User: The target is bacterial holo-[acyl-carrier-protein] synthase: MIKGIGIDIVRIARMEQAIARWGTPFLTRIFHPEEIAYSQRQARPGQHFSARFAAKEALLKSLQTGIGSGIAWREIVVRTAPNGAPRLDLQGKARCIAEARGVRQIYLSLSHDQDYAIAQVILEGENR

The starting nanobody, numbered sequentially, is: EVQLVESGGGLVQAGGSLRLSCVASGITVRSSMLAWYRQPPGNERDWVATIVGDYIKYADSVKGRFTVSRDNAKNTLYLQMNSLEPEDTATYYCWDFVRDIWGQGTLVTVSS

Here is the predicted structure of the unmutated complex.
């Protein structure tokens, strides 16, 4: 049973400008240390940060909630599987909310062009 | 829906003070990544200040004169502007990074 769906699009230039202007306090508020390390190793870090931010926003939309519910951005972690595929790992309050809604599986898809990053999240769970 | 509404602009003499307000709806100021920008007449928007959690950063041109604060109970972001100069004349906007949403702006005119 589909428990929720979310999509988000992020303009890469906006993310790059925010990182340049606001620096480490901005990065550490939004991103888990593993996400920062991964993204900074890439040829175009802003693209990877943008995709991860879009994934967090898409996840929150799929739960019909936001940061104001007590979820920290860092609790919604994009990890890379050994085969390179992205997936979401929920921690803390984000995990509790998803479990309370009966979410069993989280599907993540990322895409980008030169200007935008997009993420889609589908939540699947039991038929109750 | 997310909305940001600025107010508190007006005409003030050089050396004077004004406090601008940005009232938010659809988002929580406490947890938001917000900024103040200004657009002088005939010029591009310039960054003024940013607030992210407890972190606040100011543009060099306003350090020591402007102060950002918030009132979580009123869901409002403030910009206290002191020692105003004619160069501070601009339309002032608040901006939410997450939604890429701007307020309508409030005009500040500083006369010499």
């Amino acid at each position: 049973m589909i428990k929720g769906i979310g999509i988000d699009i992020v303009r890469i230039a906006r993310m790059e400008q925010a990182i340049a202007r606001w620096g480490t306090p901005f990065l550490t508020r939004i991103f888990h240390p593993e996400e920062i390390a991964y993204s900074q190793r890439q040829a175009r870090p802003g693209q990877h940060f943008s995709a991860r931010f879009a994934a967090k926003e898409a996840l929150l939309k799929s739960l019909q909630t936001g940061i104001g519910s007590g979820i920290a951005w860092r609790e919604i972690v994009v990890r890379t599987a050994p085969n390179g595929a992205p997936r979401l790992d929920l921690q803390g309050k984000a995990r509790c909310i998803a479990e309370a809604r009966g979410v069993r599986q989280i599907y993540l898809s990322l895409s980008h062009d030169q200007d935008y990053a997009i993420a889609q999240v589908i939540l699947e769970g039991e038929n109750r | 829906e997310v909305q940001l509404v600025e107010s508190g602009g007006g005409l003030v003499q050089a050396g004077g003070s004004l406090r601008l307000s940005c009232v938010a709806s659809g988002i929580t100021v406490r947890s938001s990544m917000l900024a103040w920008y200004r657009q002088p007449p005939g010029n591009e928007r310039d960054w003024v200040a940013t607030i992210v959690g407890d972190y606040i950063k100011y543009a060099d041109s306003v350090k020591g004169r402007f102060t950002v604060s918030r009132d979580n109970a009123k869901n409002t972001l403030y910009l206290q502007m002191n020692s105003l100069e004619p160069e501070d004349t601009a339309t002032y906007y608040c901006w939410d990074f997450v939604r890429d949403i701007w307020g309508q702006g409030t005009l500040v005119t500083v006369s010499s």

All structures and binding changes here come from a model's predictions, not from measurements. What does G53->D do in the nanobody's CDR2?

Advisor: It ranks about the same, so the starting design remains the current lead. G53 only grazes the target's R29, while aspartate rests against it and forms a salt bridge. The charges match, but the pairing brings no clear gain.

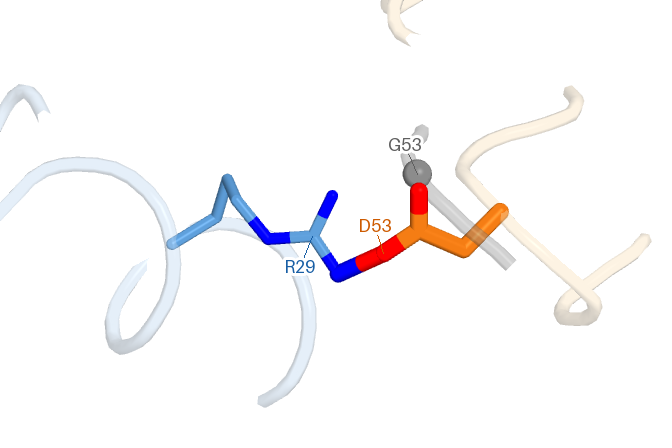
G53->D beside target R29, with the old side chain in gray, the new in orange and target residues in blue. Each close-up shows one of several predicted models, with close polar atoms joined by dashes; only those that persist from model to model count as bonds in the text.

User: What about W95->D in CDR3?

Advisor: This design is far less likely to bind, by the model. W95 lies against the target's R14 and W22, and with aspartate no reliable pose emerges. A small acid probably cannot replace the broad ring, even near an arginine.

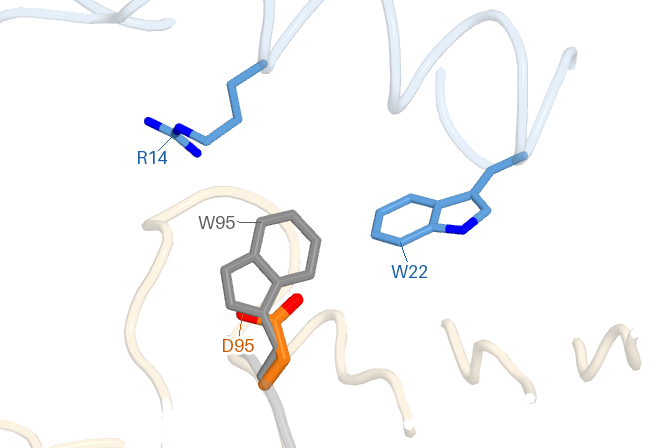
W95->D laid onto the lead's pose, with target R14 and W22.

User: And M33->E in CDR1?

Advisor: It ranks far worse. M33 sits among the target's W22, F26, I30 and W73, and the glutamate variant cannot be placed with confidence. Burying a charge in such a nonpolar patch is likely costly.

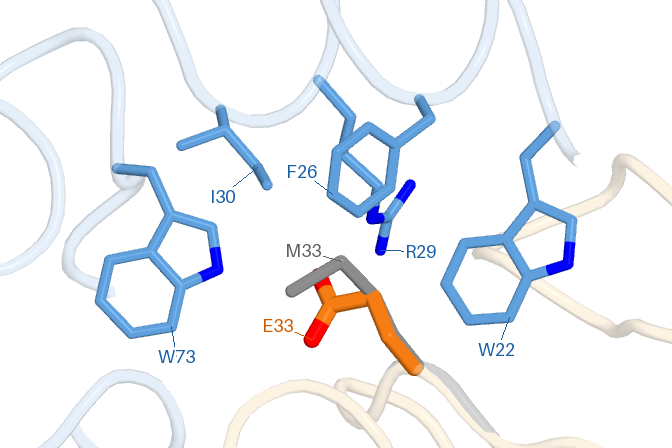
M33->E laid onto the lead's pose, with target W22, F26, R29, I30 and W73.

User: How does V98->L fare in CDR3?

Advisor: The mutation is computed to be unfavorable. V98 touches the target's F53 and W73. Leucine is also nonpolar but reaches farther, so it may fit poorly, though the pose is too uncertain to tell.

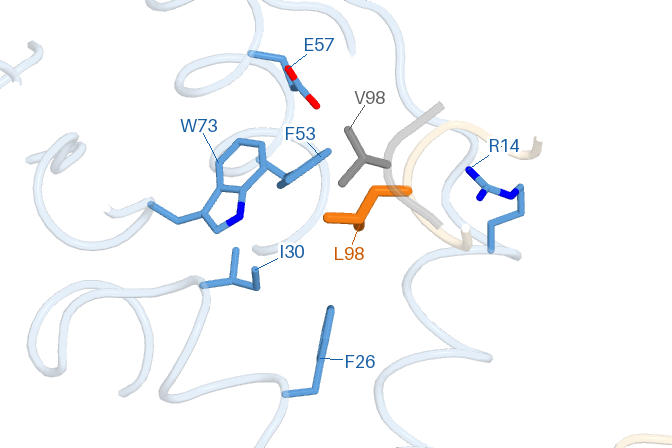
V98->L with target R14, F26, I30, F53, E57 and W73.

User: What happens with M33->I?

Advisor: It ranks better and becomes the current lead. Isoleucine keeps methionine's contacts with the target's F26, I30 and W73, though both it and the binder's V52 lose touch with W22. Fewer contacts do not explain a gain, but a stiffer, branched side chain may sit more firmly here.

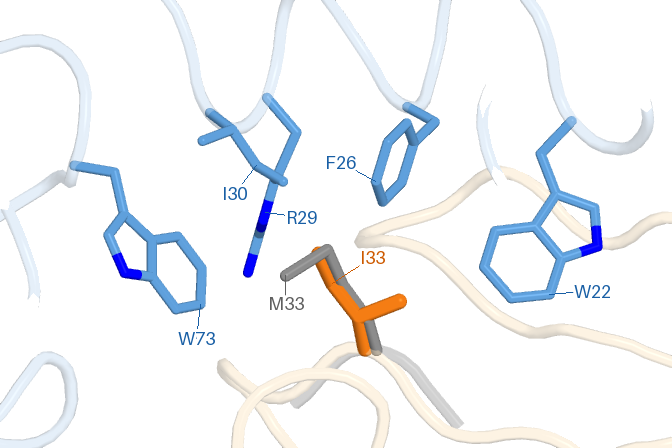
M33->I with target W22, F26, R29, I30 and W73.

User: What about Y55->L + D100->S, in CDR2 and CDR3?

Advisor: Together they are computed to be strongly unfavorable, and no dependable pose is found. In the lead, Y55 rests on the target's P25 and D100 forms a salt bridge with its R14. Losing the ring, the charge or both could be responsible.

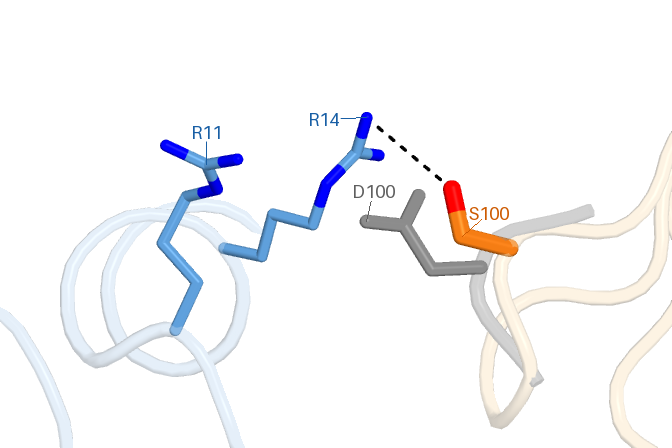
D100->S with target R11 and R14.

User: And S31->E in CDR1?

Advisor: The ranking is essentially unchanged, so the lead keeps serine. Both residues hydrogen-bond to the target's R29 through their backbone, which needs no particular side chain. Glutamate also reaches the target's I67, to no evident benefit.

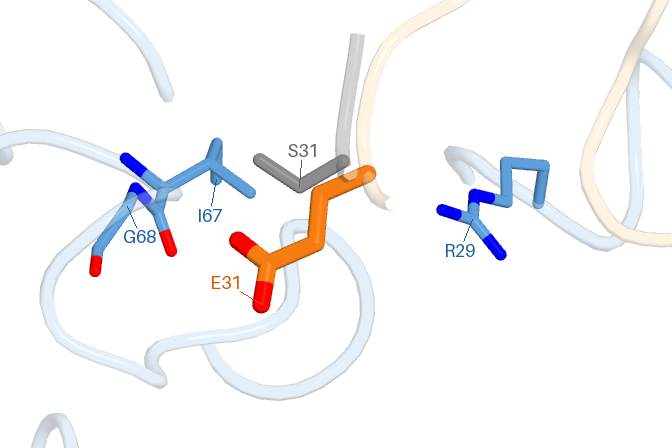
S31->E with target R29, I67 and G68.

User: What does F97->W do in CDR3?

Advisor: By the model, this design is more likely to bind, and it becomes the current lead. Tryptophan keeps the backbone hydrogen bond to the target's R14 and the contacts with R14, M15, A18, W22, F26 and F53, then adds I30. The larger ring seems to fill this mostly nonpolar pocket better, even though the binder's W95 loses its R14 contact and D100 its salt bridge.

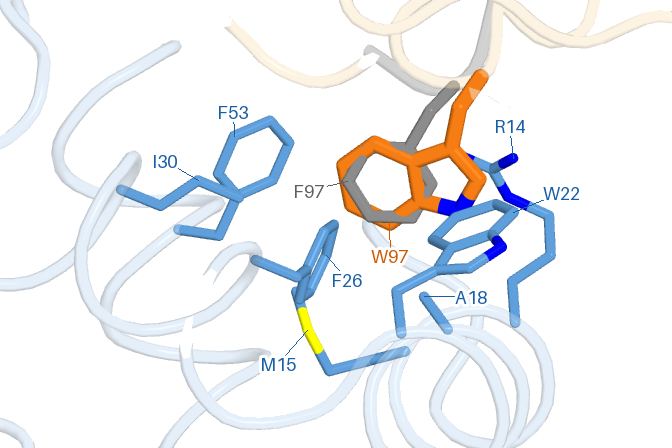
F97->W with target R14, M15, A18, W22, F26, I30 and F53.

User: How about R99->D, also in CDR3?

Advisor: It ranks about level and is not kept. R99 pairs with the target's E57 in the starting design but has no stable contact in the current lead, so there is probably little to lose. Aspartate puts a like charge near E57, and the binder's I33 loses the target's W73, both without a clear penalty.

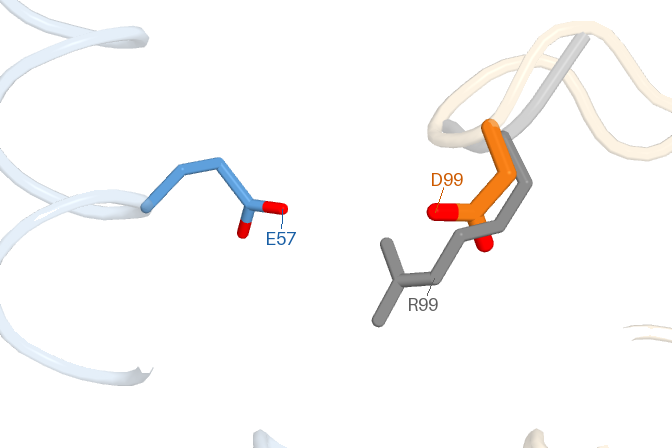
R99->D with target E57.

User: And W97->E?

Advisor: This one ranks far worse. Glutamate gives up tryptophan's pocket contacts, instead forming a salt bridge with the target's R21 and a hydrogen bond to its W22. The pose shifts, bringing the binder's R30 near the like-charged target R29. The new polar bonds apparently cannot replace a buried ring.

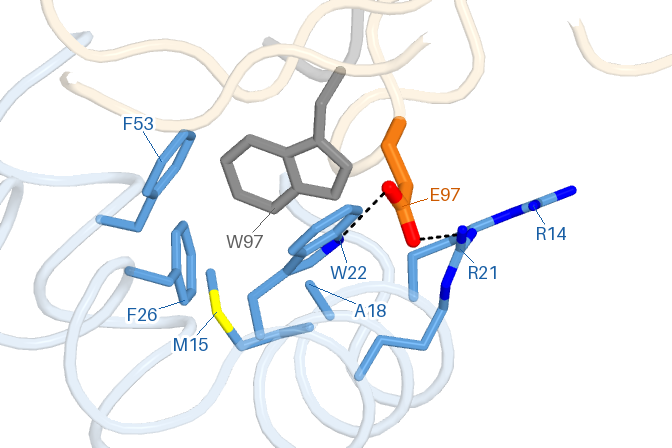
W97->E with target R14, M15, A18, R21, W22, F26 and F53.

User: What about T50->V + Y55->F in CDR2?

Advisor: The pair is computed to be favorable and gives the new lead. Each mutation removes a hydroxyl: V50 stays against the target's W22 without threonine's hydrogen bond, and F55 stays on its P25. The binder's A35 now touches W22, and W95 and D100 regain their interactions with target R14, while V98 loses target F53. Nonpolar groups may suit these ring surfaces better, but neither mutation can be credited alone.

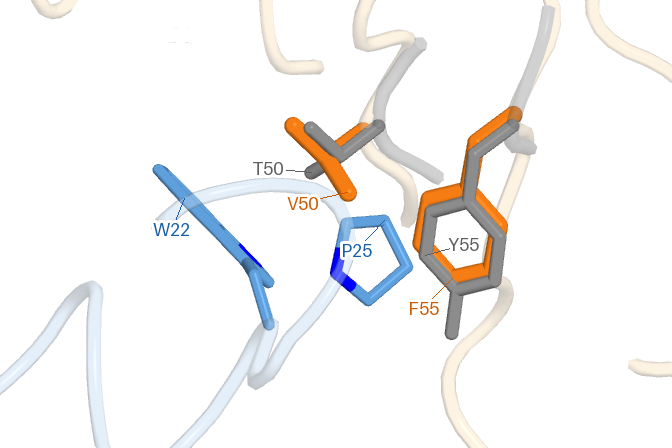
T50->V + Y55->F with target W22 and P25.

User: How does A35->S + W97->Y do, in CDR1 and CDR3?

Advisor: The model makes this design less likely to bind. Serine only brushes the target's W22, which alanine sits against. Tyrosine keeps the target's R14, A18, W22 and F26 but loses M15, I30, F53 and a hydrogen bond to the R14 backbone. Looser packing at either site could be the cause.

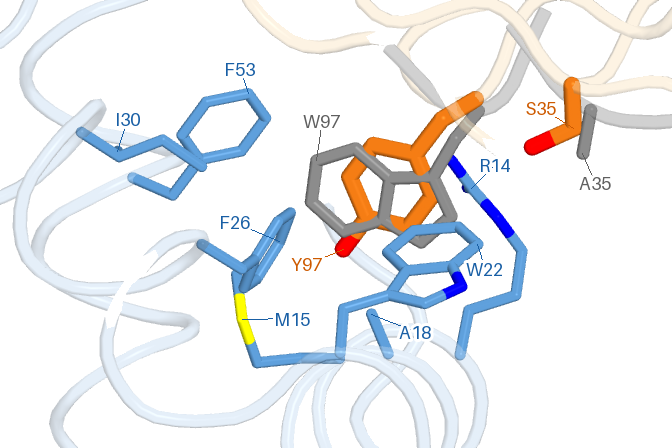
A35->S + W97->Y with target R14, M15, A18, W22, F26, I30 and F53.

User: What does I33->K do?

Advisor: It is computed to be very unfavorable. Lysine leaves isoleucine's partners, the target's F26 and I30, to lie against F53 and form a salt bridge with E57. The pose moves, and the binder's K57 loses its hydrogen bond to the target's R21 backbone. As with glutamate, charge seems a poor match for this position's nonpolar surroundings.

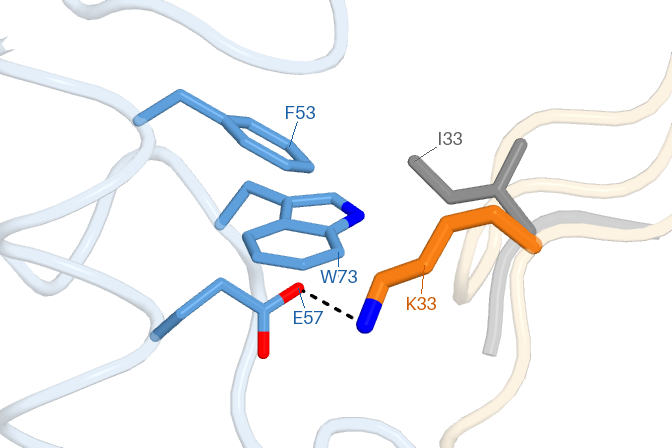
I33->K, with the old binder laid onto the new pose, beside target F53, E57 and W73.

User: And A35->F?

Advisor: That ranks far below the lead. Phenylalanine touches the target's W22 as alanine does, but the binder's W95 loses W22, and its Y37 and K57 lose their hydrogen bonds to target R21. The ring probably crowds its neighbors, and a restored salt bridge from binder R99 to target E57 does not compensate.

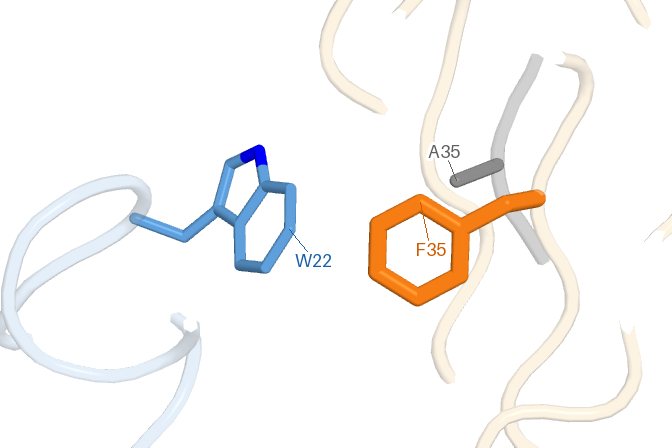
A35->F with target W22.

User: What about D100->W?

Advisor: Binding is less likely, by the model. Tryptophan still lies against the target's R14 but cannot form aspartate's salt bridge. The binder's A35, Y37 and W95 also lose their contacts with target W22, R21 and R14, respectively. A small acid appears to suit this spot better than a bulky ring.

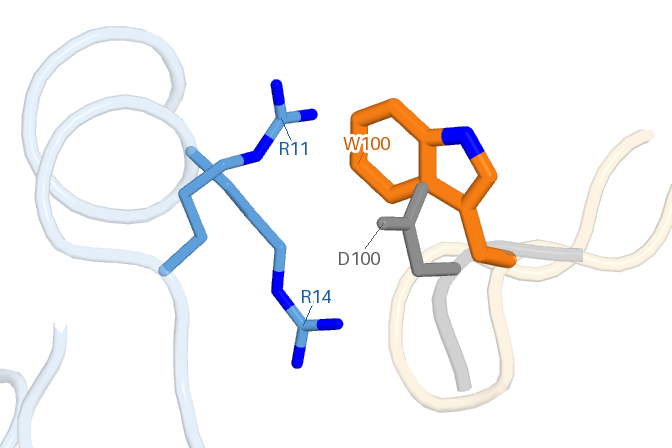
D100->W with target R11 and R14.

User: What happens with I33->M in the current lead?

Advisor: The design ranks far worse. Methionine keeps the target's F26 and I30 and adds W73, so its own contacts do not explain the drop. Elsewhere, the binder's A35 and W47 lose target W22, and W95 loses target R14. Isoleucine may hold the surrounding interface in a better arrangement, which would also fit the earlier comparison of these residues.

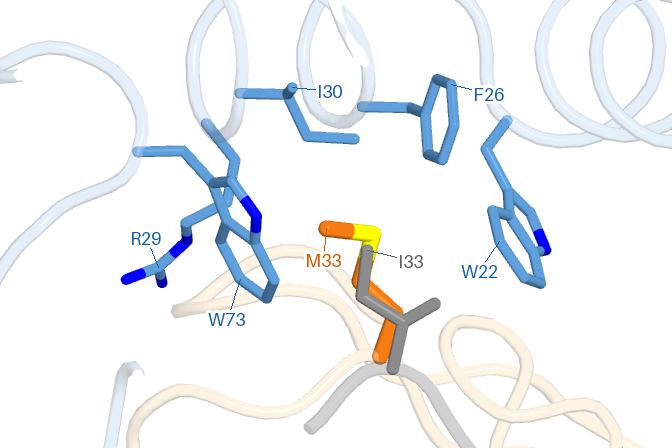
I33->M with target W22, F26, R29, I30 and W73.

User: And V52->M in CDR2?

Advisor: It is computed to be favorable and becomes the current lead. Valine touches only the target's R29, whereas methionine also reaches W22, P25 and F26. The binder's I33 gains a contact with R29 too. The longer, flexible side chain probably covers nonpolar surface that valine leaves open.

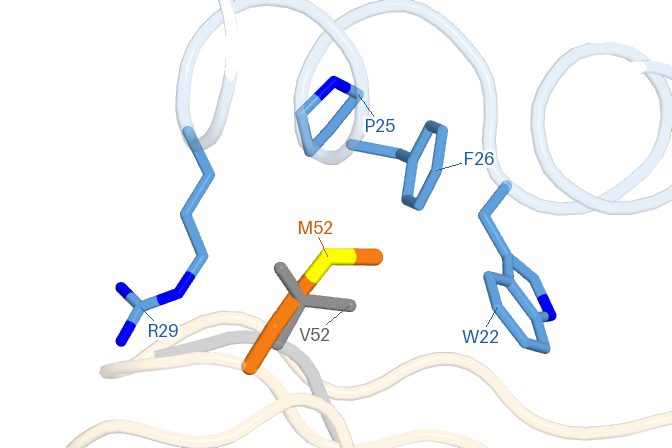
V52->M with target W22, P25, F26 and R29.

User: Which design is best overall, and what does this target want from a binder?

Advisor: The best carries M33->I + T50->V + V52->M + Y55->F + F97->W. It ranks far better than the start and has a confidently predicted interface.

Its sequence is: EVQLVESGGGLVQAGGSLRLSCVASGITVRSSILAWYRQPPGNERDWVAVIMGDFIKYADSVKGRFTVSRDNAKNTLYLQMNSLEPEDTATYYCWDWVRDIWGQGTLVTVSS

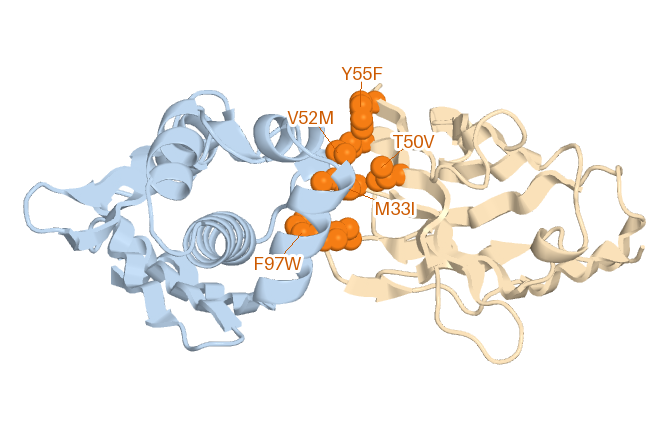
The final complex, with the target in pale blue, the binder in pale orange and side chains that differ from the start as orange spheres.

The predictions favor close nonpolar packing on the target's helices around W22, F26 and I30. On the binder, that means a large tryptophan at 97, a branched isoleucine at 33 and a long methionine at 52. V50 and F55, favored as a pair, cover the target's W22 and P25. Position 35 does best as a small alanine, and 98 prefers valine to leucine.

Around this core, the predictions favor keeping the binder's W95 and acidic D100 against the target's R14. The binder's Y37 and K57 hydrogen-bond to target R21 and its W47 rests on R21 and W22, though these three positions are never varied.

They disfavor charge at binder positions 33 and 97, an acid at 95, and added bulk at 35 or 100. Acids at 31, 53 and 99 make little difference, and a new salt bridge is not predicted to make up for lost packing in the core.